User: What surface of the target does this binder cover?

Model: It covers a stretch of strands and adjoining loops on the BsuPI domain-containing protein, an intracellular proteinase inhibitor from Planococcus. All structures and binding effects here are inferred by computation, not observed.

User: These are the starting sequences.

Target: MRTKSLKAFSILVFLLLTLWGCTDKSSSTNYNDLNSSDQKGDFKVEVFSKDNDKKSIYATLTYIGEEEEVSILHGGDEALYFLIFKNEELLNPGSRTDQGTKAILKQNEPLIINLDKSYQDLLKSGDYQIVAIADMSYDTPESTQYRIPVSTNFSIN

Starting minibinder: MKELSKEFIGEAKTKKELEKLLKKAEKREEELRKEAKKKGIQIVFIFAAFKDGKLQFYSLVYEKD

In silico complex, binder last:
Amino acid sequence: MRTKSLKAFSILVFLLLTLWGCTDKSSSTNYNDLNSSDQKGDFKVEVFSKDNDKKSIYATLTYIGEEEEVSILHGGDEALYFLIFKNEELLNPGSRTDQGTKAILKQNEPLIINLDKSYQDLLKSGDYQIVAIADMSYDTPESTQYRIPVSTNFSIN
Amino acid sequence: MKELSKEFIGEAKTKKELEKLLKKAEKREEELRKEAKKKGIQIVFIFAAFKDGKLQFYSLVYEKD
């Protein structure tokens, strides 16, 4: 008969791992490589960019909770999307709309989006604000919607 | 999942307009959640779309199986 030690050990190990995972660094990186992040509930969003390199722009959405995976409901193609502003005006090209879609996020496995070519082609010389937004909920009736905007400035000469 | 309703909330092109739109969407979400609470099986979701250089917000109400 196996015993009790498994419960106590599991709890202790998770606490130690949680302590190490909490210290994400405001790694005060170069302002031109500025990473911005925010977390609401069990979801973390990060956005990355490097000035003068429009191909460097990407964002991540990560489930960092305690389950091995979670089911989410979102609109559009992905739960994470970009908004591009110049002079306080939205520049986003094209159109998209969709019904609710389900997706699975595995624990600590990021969903990654890059700024696609149609968006990159809008970035001429100038200063922009790039906003990455995660916009989803758990797929349950009592779940709250999470909307996690994270923005970074981006300049191109 | 069964879609019960889809409603256009509004659209915005500027940050200032987006701030107003977000408040409107938040108010509408709260109203819909109050209605859904009685059933306990409805999911309320506000989502964004893009059209013609404008951000649009819609509400969706689903019924979970």
């Amino acid at each position: 008969m196996r015993t009790k030690s498994l419960k106590a050990f599991s709890i202790l190990v998770f606490l130690l791992l949680t302590l190490w995972g909490c210290t994400d660094k405001s790694s005060s990186t170069n302002y031109n490589d500025l990473n911005s992040s925010d977390q609401k509930g069990d979801f973390k969003v990060e956005v990355f960019s490097k000035d003068n390199d429009k191909k460097s722009i990407y964002a991540t959405l990560t489930y960092i909770g305690e389950e091995e995976e979670v089911s989410i409901l979102h609109g559009g193609d992905e739960a994470l999307y970009f908004l591009i502003f110049k002079n306080e005006e939205l520049l986003n090209p094209g159109s998209r709309t969709d019904q609710g879609t389900k997706a699975i996020l595995k624990q600590n496995e990021p969903l990654i989006i890059n700024l696609d070519k149609s968006y990159q082609d809008l970035l001429k010389s100038g200063d922009y604000q790039i906003v990455a937004i995660a916009d989803m909920s758990y797929d349950t009736p009592e779940s709250t919607q999470y909307r996690i905007p994270v923005s970074t400035n981006f300049s191109i000469n | 999942m069964k879609e019960l309703s889809k409603e256009f909330i509004g659209e915005a092109k500027t940050k200032k307009e987006l701030e107003k739109l977000l408040k409107k969407a938040e108010k509408r979400e709260e109203e819909l959640r109050k209605e859904a609470k009685k059933k306990g099986i409805q999911i309320v979701f506000i989502f964004a779309a893009f059209k013609d250089g404008k951000l649009q917000f819609y509400s969706l109400v689903y019924e979970k199986d």

Residues numbered up to 65 will be the binder's, and higher ones the target's. The first variant has E29I and I46V. In the binder's helix, E29 grazes Q145, while I46 in its second strand has a backbone hydrogen bond to Q145. Is this variant going to bind worse?

Model: No, about equally, by prediction. I29 packs on Q145, and the backbone bond of V46 goes to R147 instead. Nearby I43 and F45 lose some packing, so gains and losses may cancel. The starting design remains the parent sequence, the best so far and the base for further mutations.

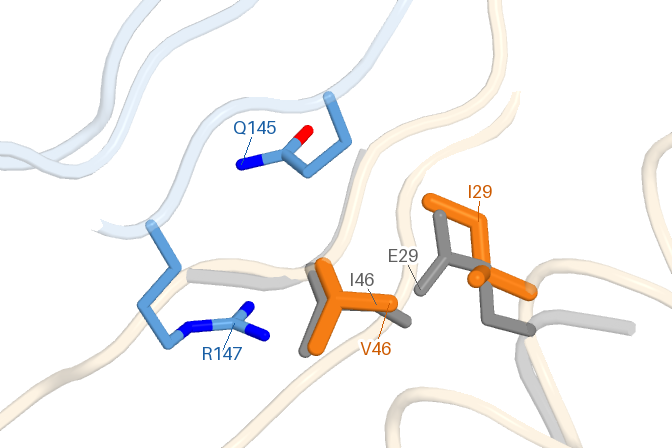
I46V and E29I beside target Q145 and R147, with old side chains gray, new ones orange and target residues blue. In every panel, a dashed line is a polar contact in that particular model; a bond that most other predictions lack is treated as absent in the text.

User: What are I46F, F47L and A49I likely to do to binding? I46 bonds to Q145, F47 rests on G75 and D98, and A49 brushes R96 and T97.

Model: Likely nothing. The binder shifts, placing F46 on G75, L47 on Y81 and I133, and I49 along S95 and R96. This looks like an alternative fit of similar quality, and it is not kept.

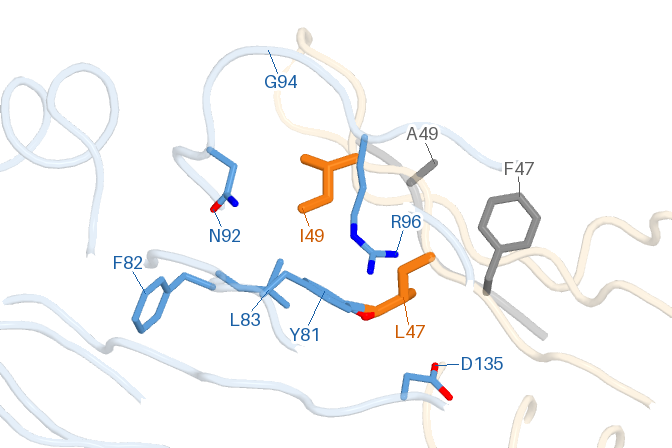
F47L and A49I near target Y81, L83, R96 and D135.

User: I43 packs on L73, T140 and P141. F50 lies against Y81, L83 and R96, pairing backbones with R96. Where does a variant with I43K and F50G land relative to the parent sequence?

Model: On par, in the predictions. Both new residues hardly reach the target. A new salt bridge from binder D65 to target K102 may compensate, but the contacts don't fully explain the tolerance.

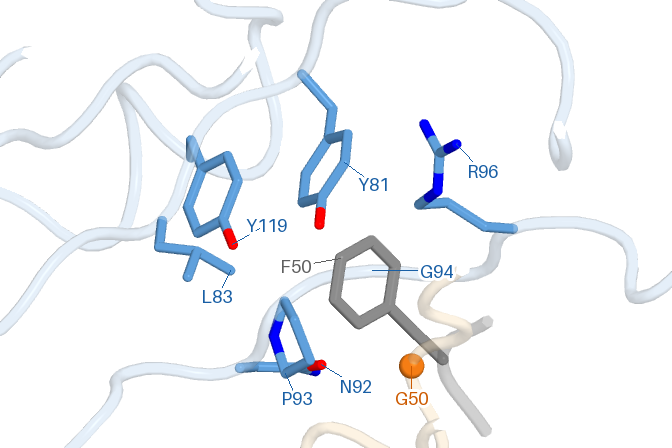
F50G near target Y81, L83 and R96.

User: Would I regret ordering F50Q with Y62W? F50 has those same contacts, and third-strand Y62 touches L73 and hydrogen-bonds to the G100 backbone.

Model: Not really; predicted binding is unchanged. Q50 keeps the R96 pairing and adds a bond to the F82 backbone, perhaps offsetting the lost ring. W62 simply packs on G100.

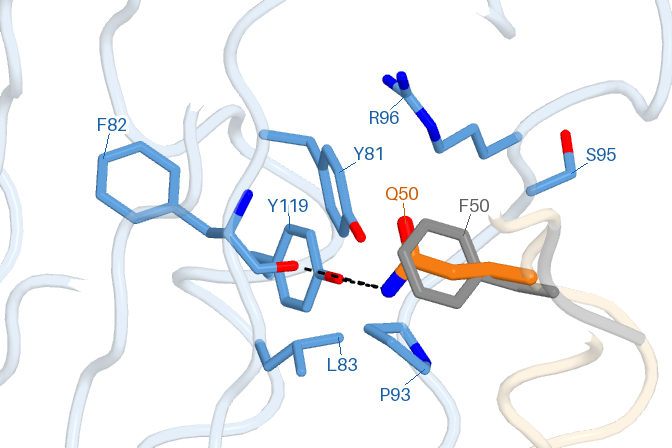
F50Q near target F82, L83 and R96, with the old binder laid onto the new pose.

User: Are K6R and F45P predicted to strengthen or weaken binding? First-strand K6 hardly reaches D98, while F45 spreads over L73, H74, D135 to S137, and Q145.

Model: Neither; predicted binding stays about the same. R6 forms a salt bridge with D98, and P45 retains much of the packing. However, E29 approaches the like-charged D135 and R33 loses its bond to S143, which may cancel any benefit.

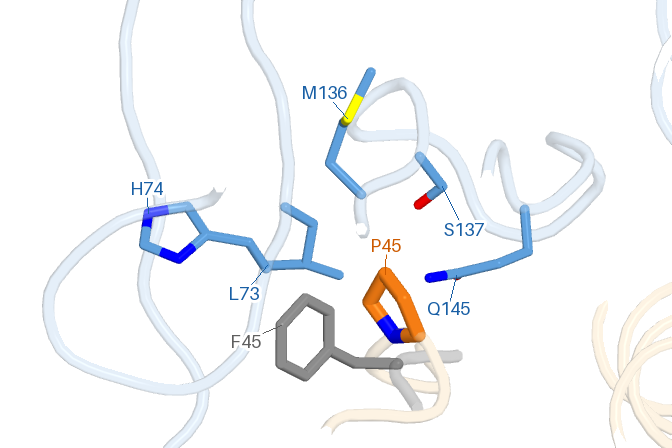
F45P near target L73, M136, S137 and Q145, with the old binder laid onto the new pose.

User: Is binding lower or higher with K6R and L22M? K6 is still at the edge of D98, and helix residue L22 packs on R147.

Model: Higher, by prediction. R6 both salt-bridges D98 and bonds to its backbone, a double role suited to arginine's broad charged tip. M22 stays on R147, and L18 gains F85. Since K6R brought no gain alongside F45P, it cannot take sole credit. This becomes the parent sequence.

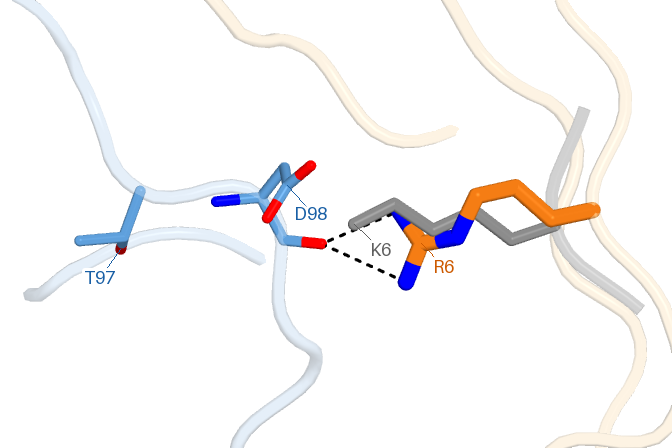
K6R beside target T97 and D98.

User: In this parent sequence, F47 touches D98, and A48 packs on Y81 with a backbone bond to R96. Will F47W with A48S bind worse?

Model: No, it is predicted to bind about equally. W47 also reaches G75, and S48 hydrogen-bonds to Y81 and R96. I43 loses T140 and P141, possibly using up the gain.

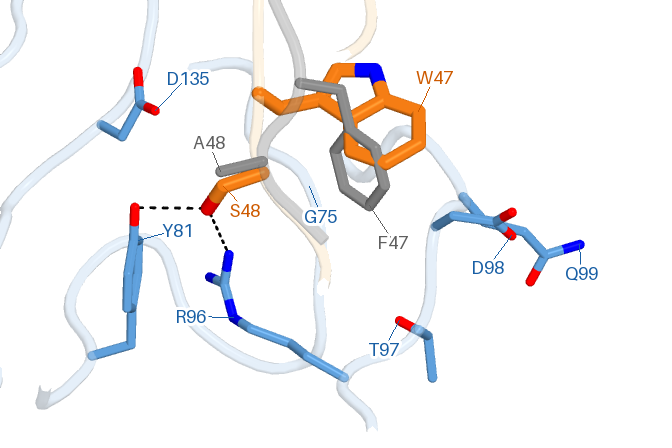
F47W and A48S near target G75, Y81, R96 and D98.

User: What are K15Q, L18N and K51A likely to do? In the helix, K15 packs on F85, E88 and Q129, bonding to the latter two, and L18 rests on F85. K51 skims G94.

Model: Likely diminish binding greatly. Q15 keeps the hydrogen bonds but packs only on F85, N18 has no lasting contact, and A51 stays peripheral. Polar amides probably cover the greasy F85 ring poorly, though no mutation is isolated.

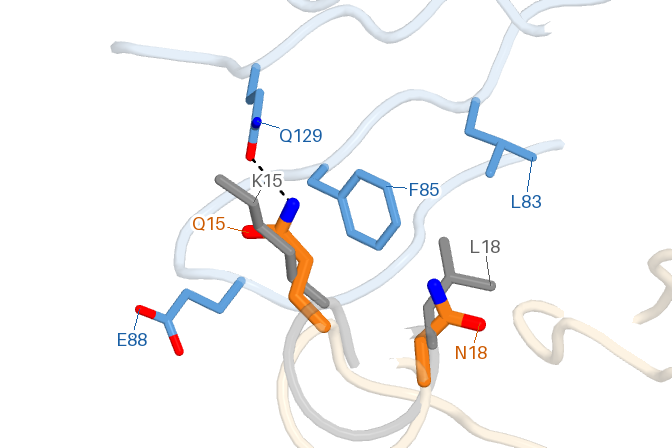
K15Q and L18N near target L83, F85, E88 and Q129.

User: Where does M1P with K15Y land? M1 lies on L73 and K102, and K15 on F85, E88 and Q129.

Model: On par with the parent sequence, as modelled. Y15 covers F85, Q129 and V131, while P1 lets go of the target and R6 loses its bond to the D98 backbone. Better coverage at one end may balance losses at the other.

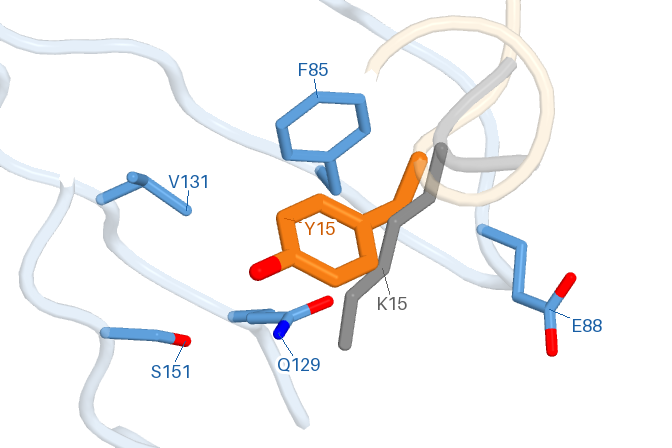
K15Y near target F85, E88, Q129 and V131.

User: Would I regret ordering K15L with F45A? K15 sits as before, and F45 packs on L73, H74, M136 and Q145.

Model: No, predicted binding improves greatly. L15 retains the packing and the E88 backbone bond, while A45 only grazes the target. L18 now reaches L83, M22 reaches P149, and E29 bonds to T144. Leucine may suit the F85 patch, and removing the ring at 45 may let the binder settle, with F47 now against L73. Both mutations enter the parent sequence, and their shares are unknown.

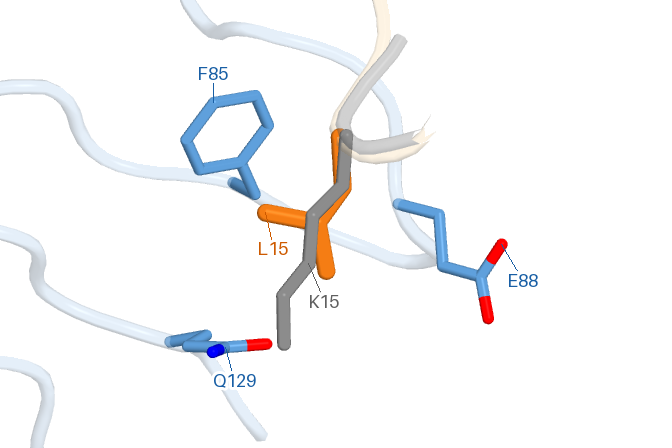
K15L beside target F85, E88 and Q129.

User: A45 brushes L73, S137 and Q145. F50 now packs on Y81, L83 and the loop from P93 to R96. Do A45S and F50Y strengthen or weaken binding?

Model: They are predicted to weaken it sharply. S45 bonds to S137 and Y50 to Y119, but the ring leaves Y81 and L83, and L18 loses L83 and F85. The new hydrogen bonds seem a poor exchange for that hydrophobic packing.

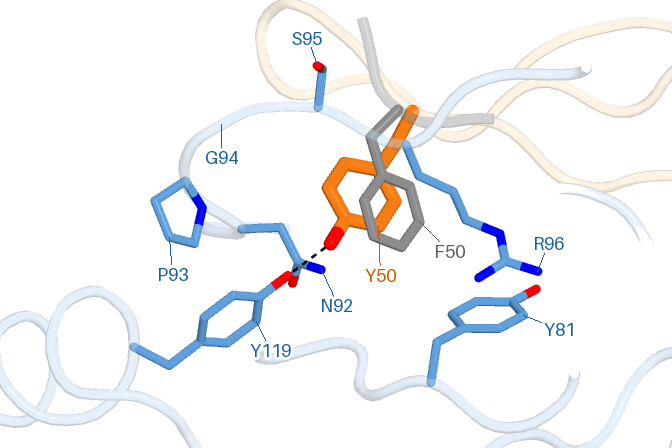
F50Y near target Y81, R96 and Y119.

User: Is binding lower or higher after R6K and A49I? R6 holds D98 by side chain and backbone, and A49 packs on it.

Model: Much lower, in the prediction. K6 keeps only the salt bridge, and I49 still touches D98. E29 loses its bonds to T144 and Q145, and F47 leaves L73. Isoleucine was tolerated earlier in a shifted pose, but may crowd this fit; the return to lysine may also contribute.

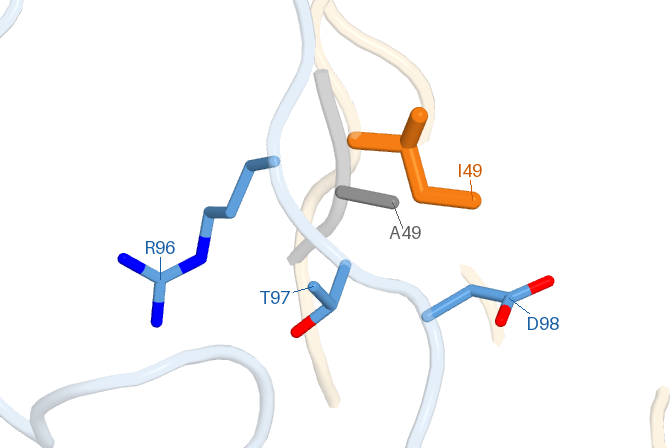
A49I beside target R96, T97 and D98.

User: Is a variant with L18F and F47Y going to bind worse? L18 covers L83 and F85, and F47 sits against L73 to G75, Q99 and G100.

Model: Yes, far worse by prediction. F18 adds I133, but Y47 moves from L73 and H74 toward D98, and F50 loses P93 and G94. Either larger side chain could be unsettling the fit.

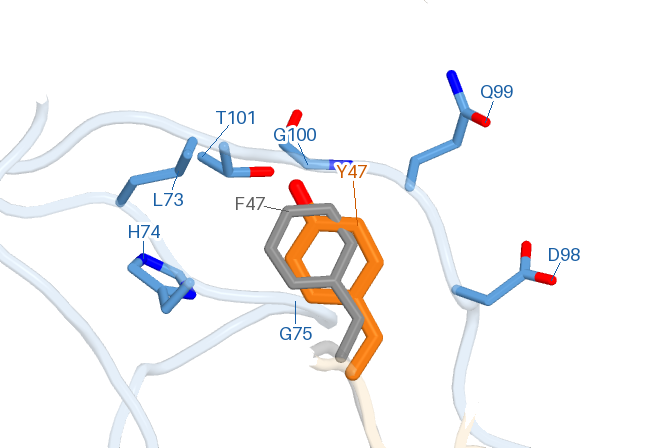
F47Y near target L73, H74, G75 and D98.

User: What are A25K and I46L likely to do? Helix residue A25 just reaches R147, and I46 packs and bonds with Q145.

Model: Likely diminish binding substantially. K25 puts a positive charge beside R147, and the binder shifts, taking L46 to G75, D98 and Q99. R6 and E29 lose hydrogen bonds. Repulsion is a plausible cause, though I46F also accompanied a shift, without a penalty.

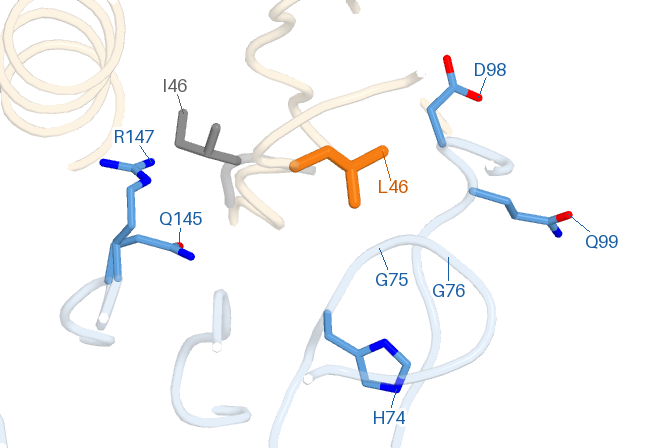
I46L near target G75, D98, Q99 and Q145.

User: Where does F47Q with F50Y land? The parent sequence has F47 by L73 and G100, and F50 by Y81 and L83.

Model: Far below it in predicted binding. Q47 bonds to the G75 backbone but gives up L73. Y50 again bonds to Y119 and leaves Y81 and L83, suggesting that its hydroxyl draws the ring out of place.

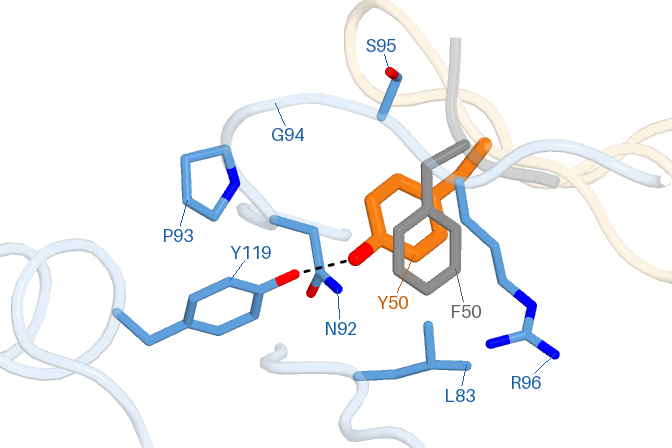
F50Y near target L83, R96 and Y119.

User: Would I regret ordering F47N and F50W, replacing the same rings on L73 and on Y81 and L83?

Model: Probably; predicted binding gets worse. N47 bonds to the backbone at G75 and D98 but leaves L73, and L18 loses L83. W50 keeps Y81 and L83, which may explain why the drop is smaller than with tyrosine.

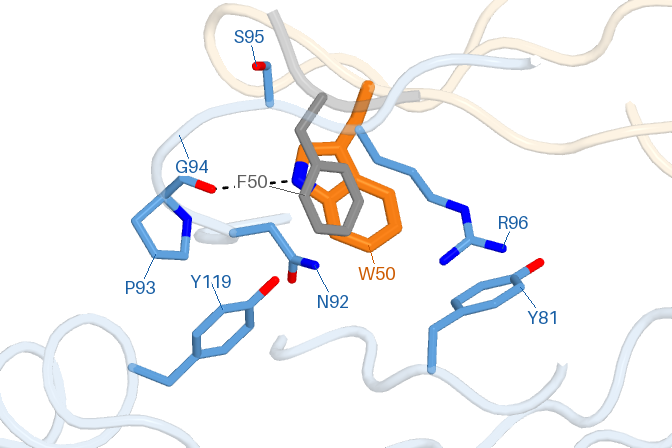
F50W near target Y81, P93 and R96.

User: Do E30K, L60V and K64A strengthen or weaken binding? E30 has no stable target contact, L60 grazes D98, and K64, in the tail, bonds to the D139 backbone.

Model: They are predicted to strengthen it. K30 and V60 make no persistent contact, and A64 only skims P141, so the contacts don't explain the gain. An effect on the binder's own fold is possible. All three join the parent sequence.

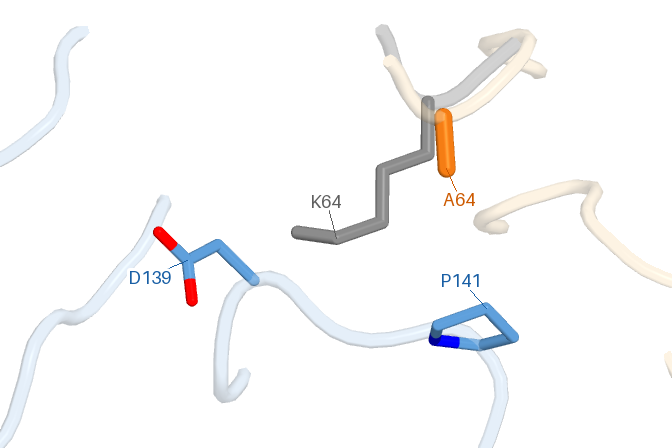
K64A near target D139 and P141.

User: Is binding lower or higher after R6Y, Q42V and A49I? R6 and A49 both meet D98, and Q42 brushes P141.

Model: Much lower, as computed. Y6 hydrogen-bonds to D98 but cannot form a salt bridge, V42 stays marginal, and I49 packs on D98. Again F47 loses L73 and E29 loses T144. Both such drops combine A49I with removal of R6, so their effects remain entangled.

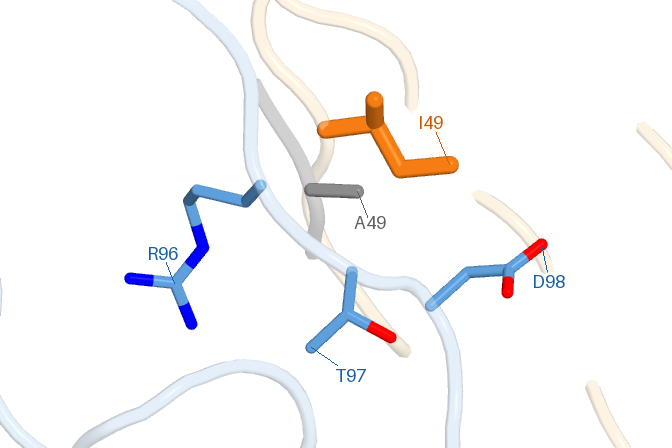
A49I near target R96, T97 and D98.

User: Will E29K, F47W and F50Y bind worse? E29 bonds to T144 and Q145, F47 sits by L73 and G100, and F50 by Y81 and L83.

Model: Yes, predicted binding is far worse. K29 loses both bonds, W47 spreads toward D135 and M136, and Y50 again trades Y81 for Y119. Earlier parent sequences tolerated changes at all three positions, so the improved fit appears more selective.

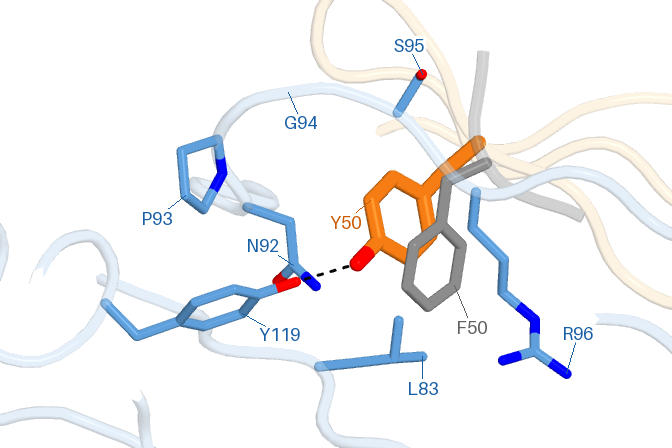
F50Y beside target L83, R96 and Y119.

User: Which design is best overall?

Model: The one carrying K6R, K15L, L22M, E30K, F45A, L60V and K64A. It is predicted to bind far better than the start, with a confidently modelled interface.

Final sequence: MKELSREFIGEAKTLKELEKLMKKAEKREKELRKEAKKKGIQIVAIFAAFKDGKLQFYSVVYEAD

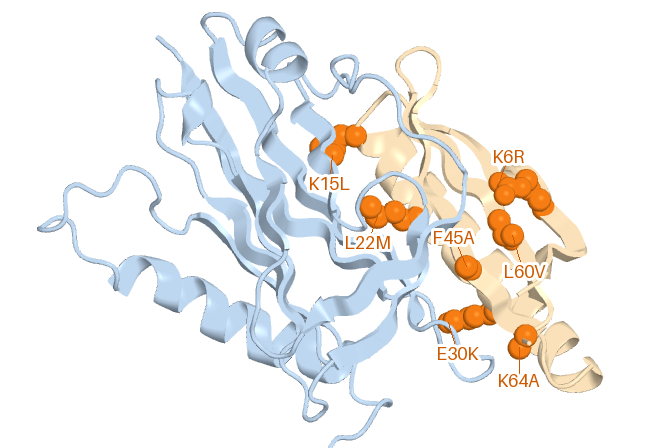
The whole final complex, with the target pale blue, the binder pale orange and side chains that differ from the start as orange spheres.

User: What does this target want from a binder?

Model: The predictions favor hydrophobic side chains at binder positions 15 and 18 over target F85 and L83, and methionine at 22 on R147 and P149. They favor arginine at 6 for D98, and glutamate at 29 for T144 and Q145. Along the second strand, the best fit has small alanines at 45 and 49, phenylalanine at 47 by L73 and G100, and phenylalanine at 50 by Y81 and L83, with backbone bonds to Q145 and R96.

In that fit, the predictions argue against polar or larger replacements for either ring, especially tyrosine at 50, and against bulk at 49 or positive charge beside R147. An amide at 18 also looks unfavorable. Since the mutations came in groups, these preferences are inferences, but they favor preserving hydrophobic packing over trading it for extra hydrogen bonds.